User: How does a binder cover a greasy patch of helices when charged and polar side chains line its rim? The target is the putative low calcium response protein lcrH from Protochlamydia, and the binder is a 78-residue minibinder.

Target sequence: MQWEDKMTTSNYRLVDLQEKEIMAKTKNLHYMAYHLYRDRQYEEASLFFRLLTVVNHDEPKYWKGLGACLQMKQDYSEALNCYIHTQSLYNKQLDPYLYIYAADCYFALNQIDDGLKALEAARLSAPQNAQILKHVALMKTQWESSPKNN

Starting binder sequence: MDTFAPEVIAKFYILYMAALNALTEALKAYRKAKKEPKSKKLKKELKKKLKTALKAIKAALDEYKKNGMEGTSILDLL

Backbone model:
Amino acid sequence: MQWEDKMTTSNYRLVDLQEKEIMAKTKNLHYMAYHLYRDRQYEEASLFFRLLTVVNHDEPKYWKGLGACLQMKQDYSEALNCYIHTQSLYNKQLDPYLYIYAADCYFALNQIDDGLKALEAARLSAPQNAQILKHVALMKTQWESSPKNN
Amino acid sequence: MDTFAPEVIAKFYILYMAALNALTEALKAYRKAKKEPKSKKLKKELKKKLKTALKAIKAALDEYKKNGMEGTSILDLL
């Protein structure tokens, strides 16, 4: 009885120490991934963000960062999956820019109707944000009035 | 809920910690190169450390996928 309690307590203590080290190194990992992205090293940054999503797959900023890297690498389908997953992790505090990023990916994939639906979702999620509304309007004008004939 | 054999978890953990250690060294090299942006020596050191870290990351990710661990955070495995 006592030795099982000792082992359980020791295991919790060891797990706590490992978790603290993991979280500290995760912060450094995130810092490095961000700066590689800013330095336009998108392939390298994407691998860092992939590892971050393995560390904690419920952390939206890691998936958002991975999506951004993949989009800059023109891997639009995988980037879109990352943005959709990021949005699914937000409960009530939606990020309207994720809808815009998803729309960019849809348009790059020539999925125009889905892109326009994503832009409308961005508008509806931030009806008082002038910057979002201006961005959405510009993109809608670009893609709704694109000549498909001639 | 999937449970994984202890030896599978241990192998992945070894690869993951190797990746974290390599990333720590790449971060140190990155900070040095950022402070002296014209140093060819520090840029070369950073490239070497980053290549090592990328190899370690790929090894950990490949092991993670090979064992069907997708959807399981490392914190949940520990």

Advisor: It has to bury nonpolar surface while leaving polar groups either water or a partner. The structures and outcomes that follow are predictions from a structural model, plausible but never checked by measurement.

User: What does the binder edit I74V do in the first trial?

Advisor: It is expected to leave affinity about the same. Like isoleucine, valine at this loop position touches target V54 and V55 and forms a backbone hydrogen bond with the former, so the lost carbon seems dispensable. The start remains the best design so far.

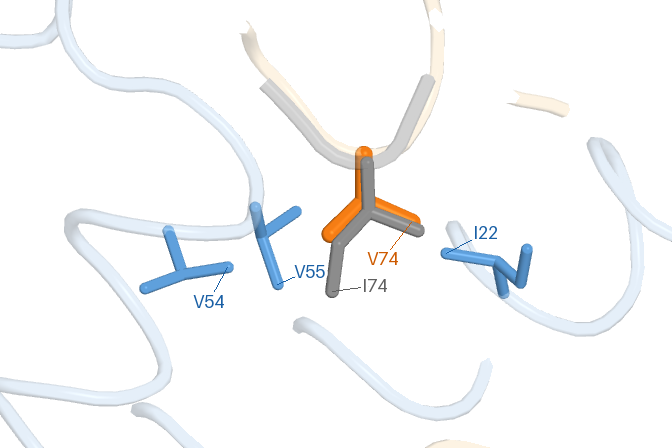
I74V beside target I22, V54 and V55, with the old side chain gray, the new one orange and target residues blue. Here and below, any dashes link polar atoms that lie close in one sampled model; the discussion ignores those that don't recur across predictions.

User: And L61D, in helix 2?

Advisor: Affinity is expected to fall sharply. Leucine rests against target R50 and L51, whereas the variant cannot be placed reliably. Burying a carboxylate probably costs too much, even near an arginine.

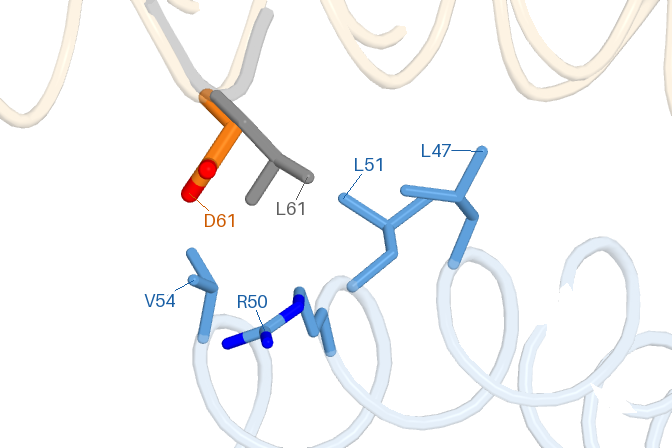
L61D laid onto the earlier design's pose, near target L47, R50, L51 and V54.

User: What about K34W, in helix 1?

Advisor: This is expected to reduce affinity. The lysine has no consistent target partner and the variant's placement is uncertain, so the contacts don't explain the loss.

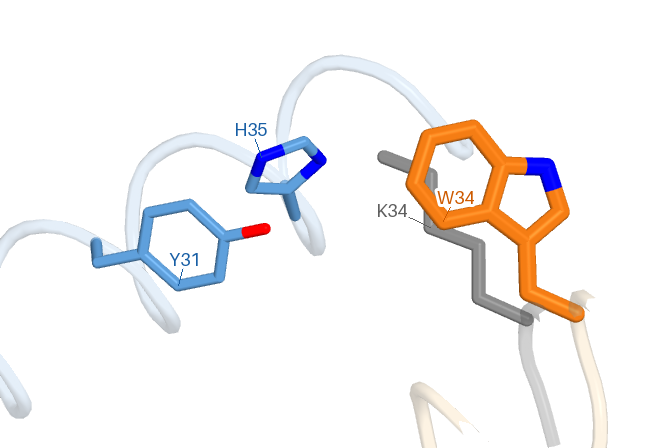
K34W near target Y31 and H35.

User: Suppose helix 2 takes both L50E and L54Y.

Advisor: Little change in affinity is expected. Position 50 keeps target L36 and trades F48 for a hydrogen bond to H35. Position 54 keeps target E44 and L47 and adds a hydrogen bond to E43. Polar gains may offset lost nonpolar contact, and neither edit is kept.

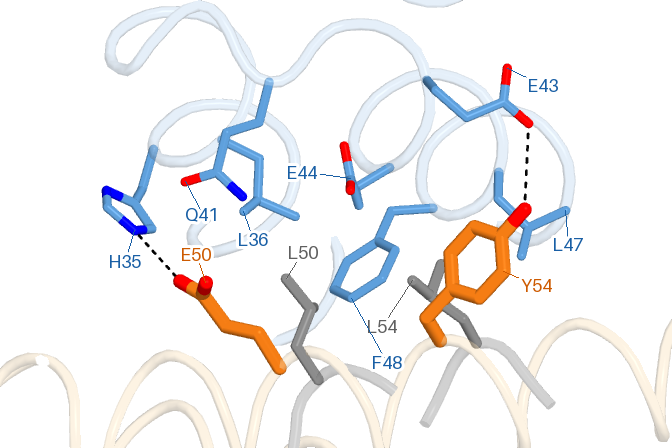
L50E and L54Y among target H35, L36, E43, E44, L47 and F48.

User: How does L78I fare, at the binder's tail?

Advisor: Predicted affinity holds about level, so the start stays. The residue moves from target I22 to V15, and binder K58 loses target L47. One nonpolar resting place may serve the tail as well as another.

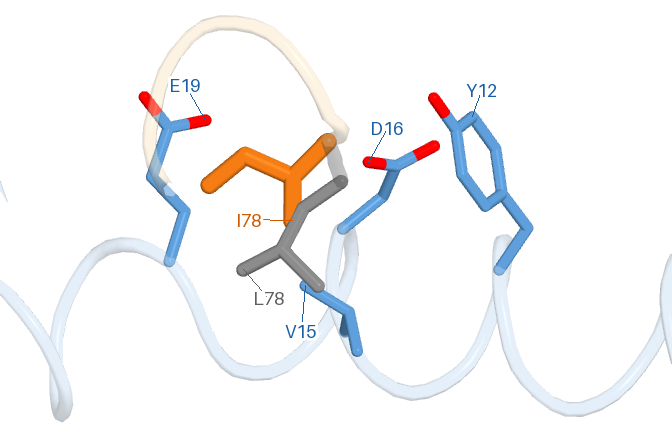
L78I near target Y12, V15, D16 and E19, with the old binder laid onto the new pose.

User: What comes of L27Y, in helix 1?

Advisor: It is expected to enhance affinity, and this becomes the best design so far. Tyrosine meets target N28, Y31 and M32 just as leucine does, and binder Y30 now reaches target Y31 too. A broad ring with a polar tip plausibly suits this partly polar surface.

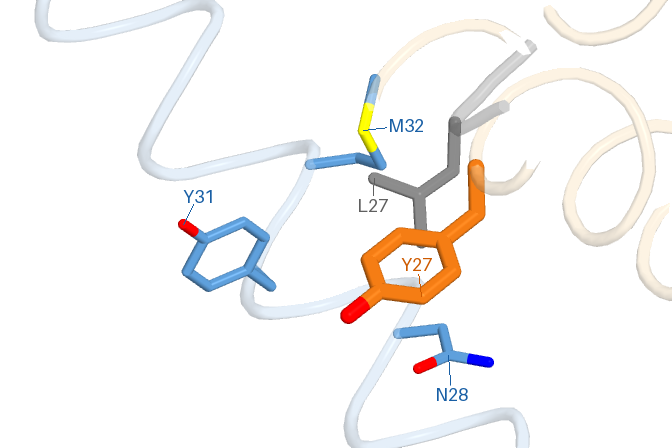
L27Y with target N28, Y31 and M32.

User: On that design, what do Y27H and L75V do together?

Advisor: The pair is expected to reduce affinity greatly. Beforehand, binder Y27 covers target N28, Y31 and M32, and the binder's loop residue L75 meets target E19 and I22. Afterward, no dependable arrangement emerges. Both side chains shrink, and either could be responsible.

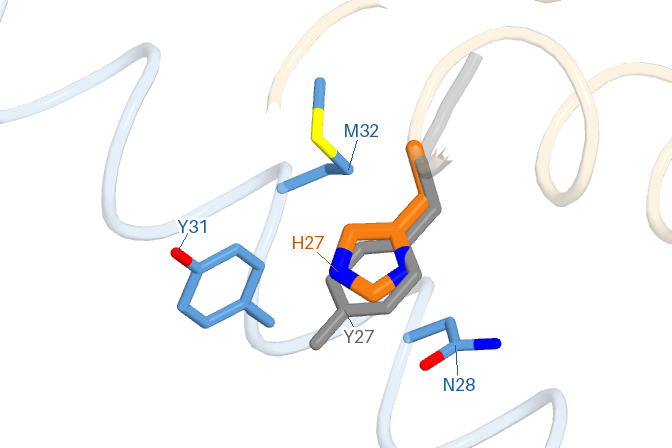
Y27H with target N28, Y31 and M32.

User: And Y16E, in helix 1?

Advisor: A large drop in affinity is expected. Tyrosine lies against target L51 and V55, while the glutamate variant has no trustworthy placement. That nonpolar patch probably tolerates a charge poorly.

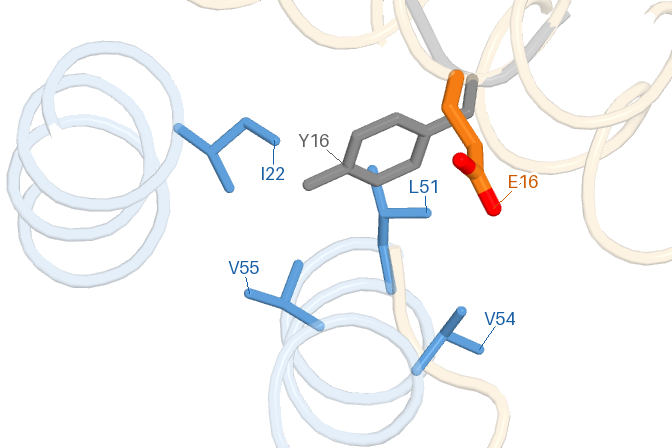
Y16E laid onto the earlier design's pose, near target I22, L51, V54 and V55.

User: What about the charge reversal D2K?

Advisor: It should make little difference to predicted affinity, and is not kept. Neither residue in this opening loop engages the target steadily. Elsewhere helix 1 gains contact with target K25, L29 and L36 and loses some with N28, Y31 and M32, perhaps an even trade.

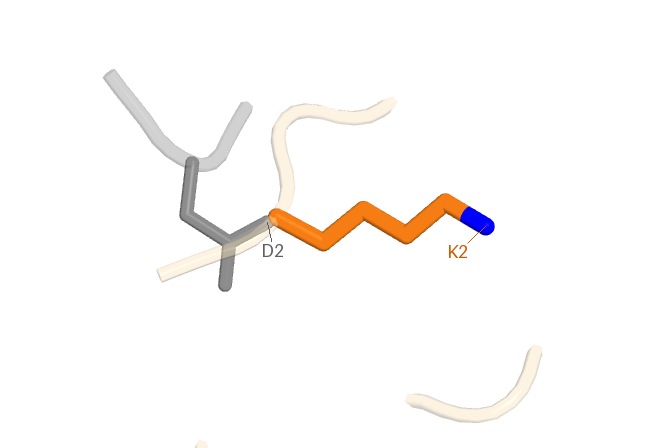
D2K with the old binder laid onto the new pose and no target residue close enough to draw.

User: What does L54M do in helix 2?

Advisor: Expected affinity is essentially unchanged, so leucine stays. Methionine keeps target E44 and L47 and exchanges F48 for E43. Together with the tyrosine variant, this suggests a tolerant position.

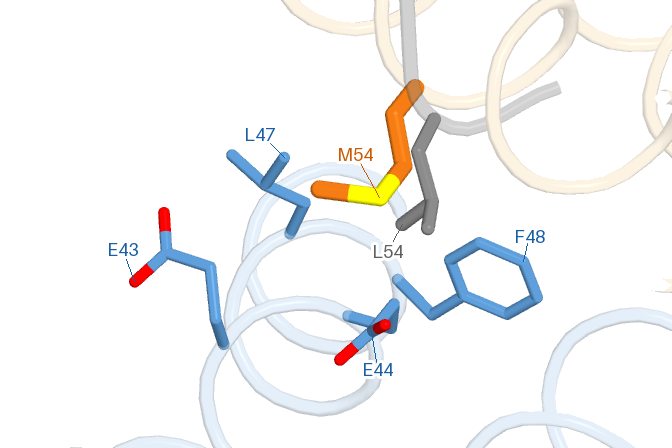
L54M beside target E43, E44, L47 and F48.

User: And S73L, in the loop after helix 2?

Advisor: That is expected to reduce affinity substantially. Serine hydrogen-bonds to the backbone of target H57, whereas leucine has no hydroxyl and leans on target N56. Target V54 also loses binder F12 and its backbone bond with binder I74, though it gains packing against that isoleucine. Serine likely holds the loop in register.

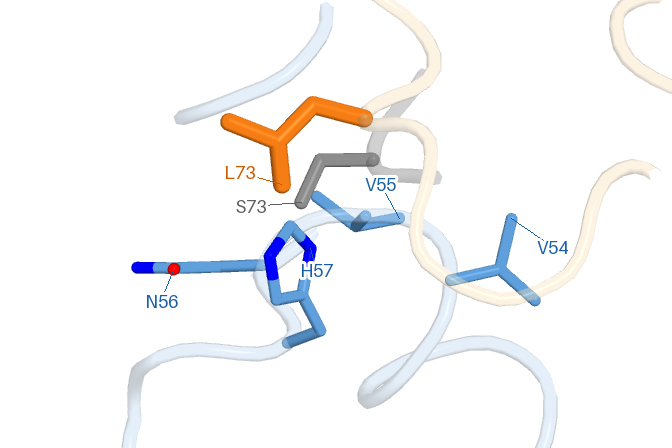
S73L with target V54, V55, N56 and H57.

User: How about Y16V with I74F?

Advisor: Together they are expected to enhance affinity greatly, and both join Y27 in the best design so far. Position 16 gives up target L51 and only grazes V55. Binder F74 keeps target V55, reaches I22 and extends its backbone bonding from target V54 to V55, which also bonds with the backbone of binder L75. Valine may make room for the ring, but neither edit is tested alone.

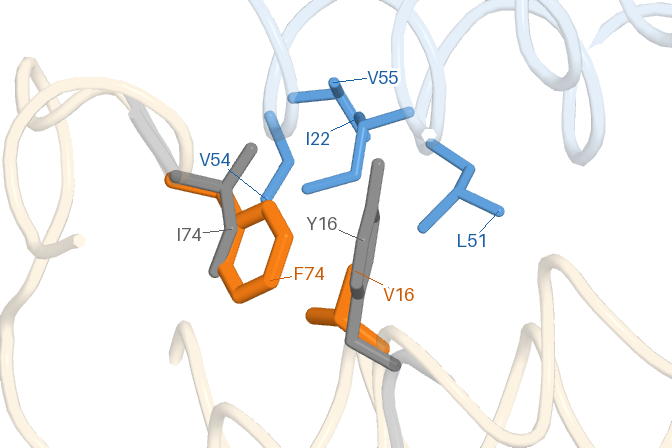
Y16V and I74F among target I22, L51, V54 and V55.

User: From there, what follows from L54M with F74N?

Advisor: Affinity is expected to drop steeply. Methionine retains leucine's contacts with target E44, L47 and F48. Asparagine, however, abandons target I22, V54 and V55 and merely brushes W63 as the binder shifts. Since L54M alone is neutral on an earlier design, the polar replacement at 74 is the likelier cause.

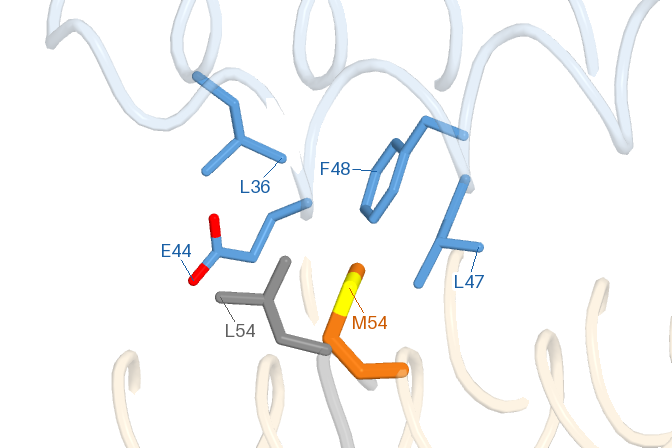
L54M with target L36, E44, L47 and F48.

User: What about L46A, in helix 2?

Advisor: No real change in affinity is expected, and the edit is set aside. Neither side chain makes lasting contact with the target.

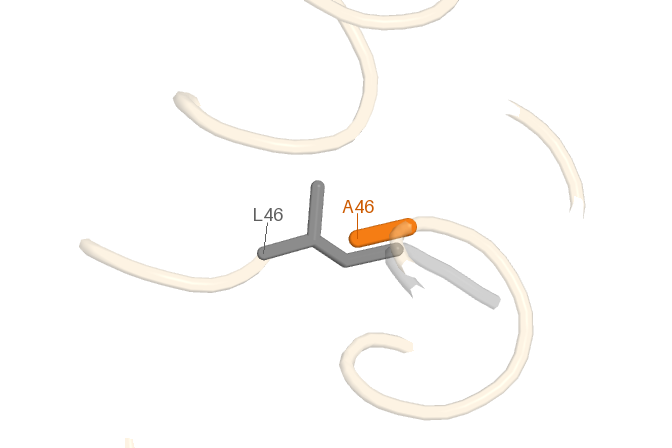
L46A, with no target residue close enough to draw.

User: And F12L with Y27L, both in helix 1?

Advisor: These are expected to reduce affinity markedly. Position 12 loses target V54, while leucine at 27 still meets target N28, Y31 and M32. Hydrogen bonds from binder Y13 to target Q18 and binder K34 to target Y31 disappear, and binder D76 nears the like-charged target D58. The L27Y trial suggests that the reversal contributes, but F12L may too.

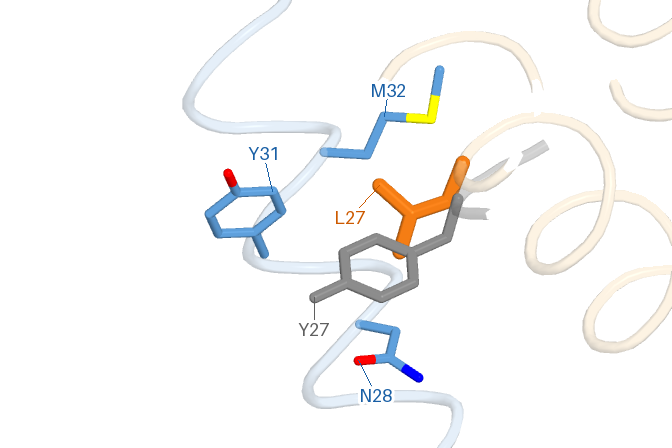
Y27L beside target N28, Y31 and M32.

User: What if that helix takes F12I and T24W?

Advisor: Lower affinity is expected. Isoleucine also loses target V54, and tryptophan replaces threonine's hydrogen bond to target K25 with packing against K25 and N28. Either loss could matter.

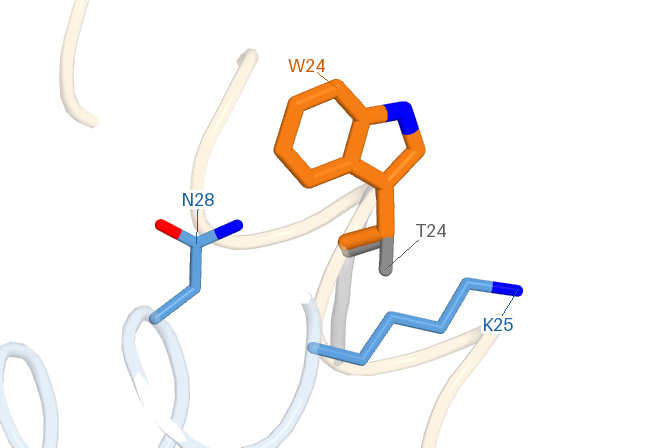
T24W with target K25 and N28.

User: How does K34I compare?

Advisor: Affinity is expected to stay much the same, so lysine remains. Its hydrogen bond to target Y31 goes and isoleucine finds no regular partner, but binder Y30 gains a bond to target H35, which may compensate.

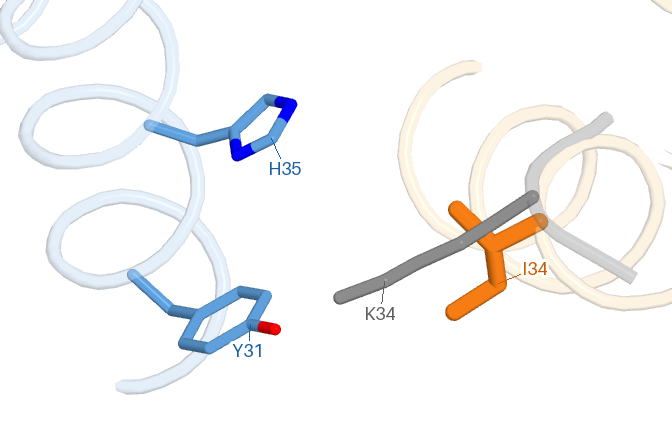
K34I near target Y31 and H35.

User: And L23G, within helix 1?

Advisor: The edit is expected to enhance affinity and is carried forward. Leucine sits against target L29 and F48, which glycine only skims. Binder A19, L20 and T24 gain contact with target L51, L29 and N28 respectively, while some contacts with target Y31 and M32 vanish. Glycine usually destabilizes a helix, but removing bulk may let this one settle closer.

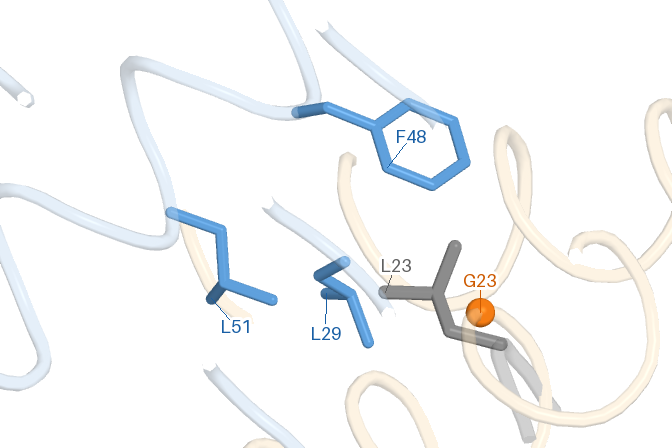
L23G with target L29, F48 and L51.

User: Which design ranks highest overall?

Advisor: The one carrying Y16V, L23G, L27Y and I74F. Its interface is confidently modelled, and its expected affinity is far above the start's.

Final sequence: MDTFAPEVIAKFYILVMAALNAGTEAYKAYRKAKKEPKSKKLKKELKKKLKTALKAIKAALDEYKKNGMEGTSFLDLL

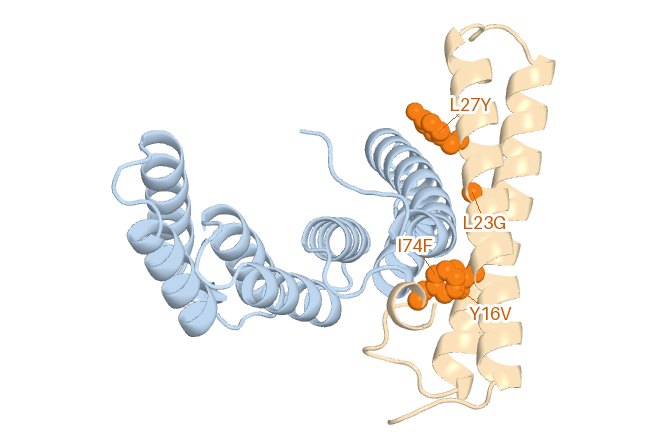
The whole final complex, with the target pale blue, the binder pale orange and side chains that differ from the start as orange spheres.

User: So what does this target want from a binder?

Advisor: The predictions favor nonpolar cover for target L47, F48 and L51, supplied by binder A19, L50, L54 and I57, with leucine at 61 against target R50. In the binder's loop, they favor serine at 73 bonding to target H57, and F74 and L75 covering target I22 and V55 while pairing backbone to backbone. On helix 1, they favor phenylalanine at 12 against target V54, tyrosine at 27 against target N28, Y31 and M32, and small residues between: glycine at 23 and, alongside F74, valine at 16. Binder Y13, N21, T24 and Y30 supply hydrogen bonds to the polar rim.

They disfavor acidic residues at binder positions 16 and 61, leucine at 73, tryptophan at 34 and probably a small polar residue at 74. Positions 2, 46, 54 and 78 appear to tolerate the changes tried.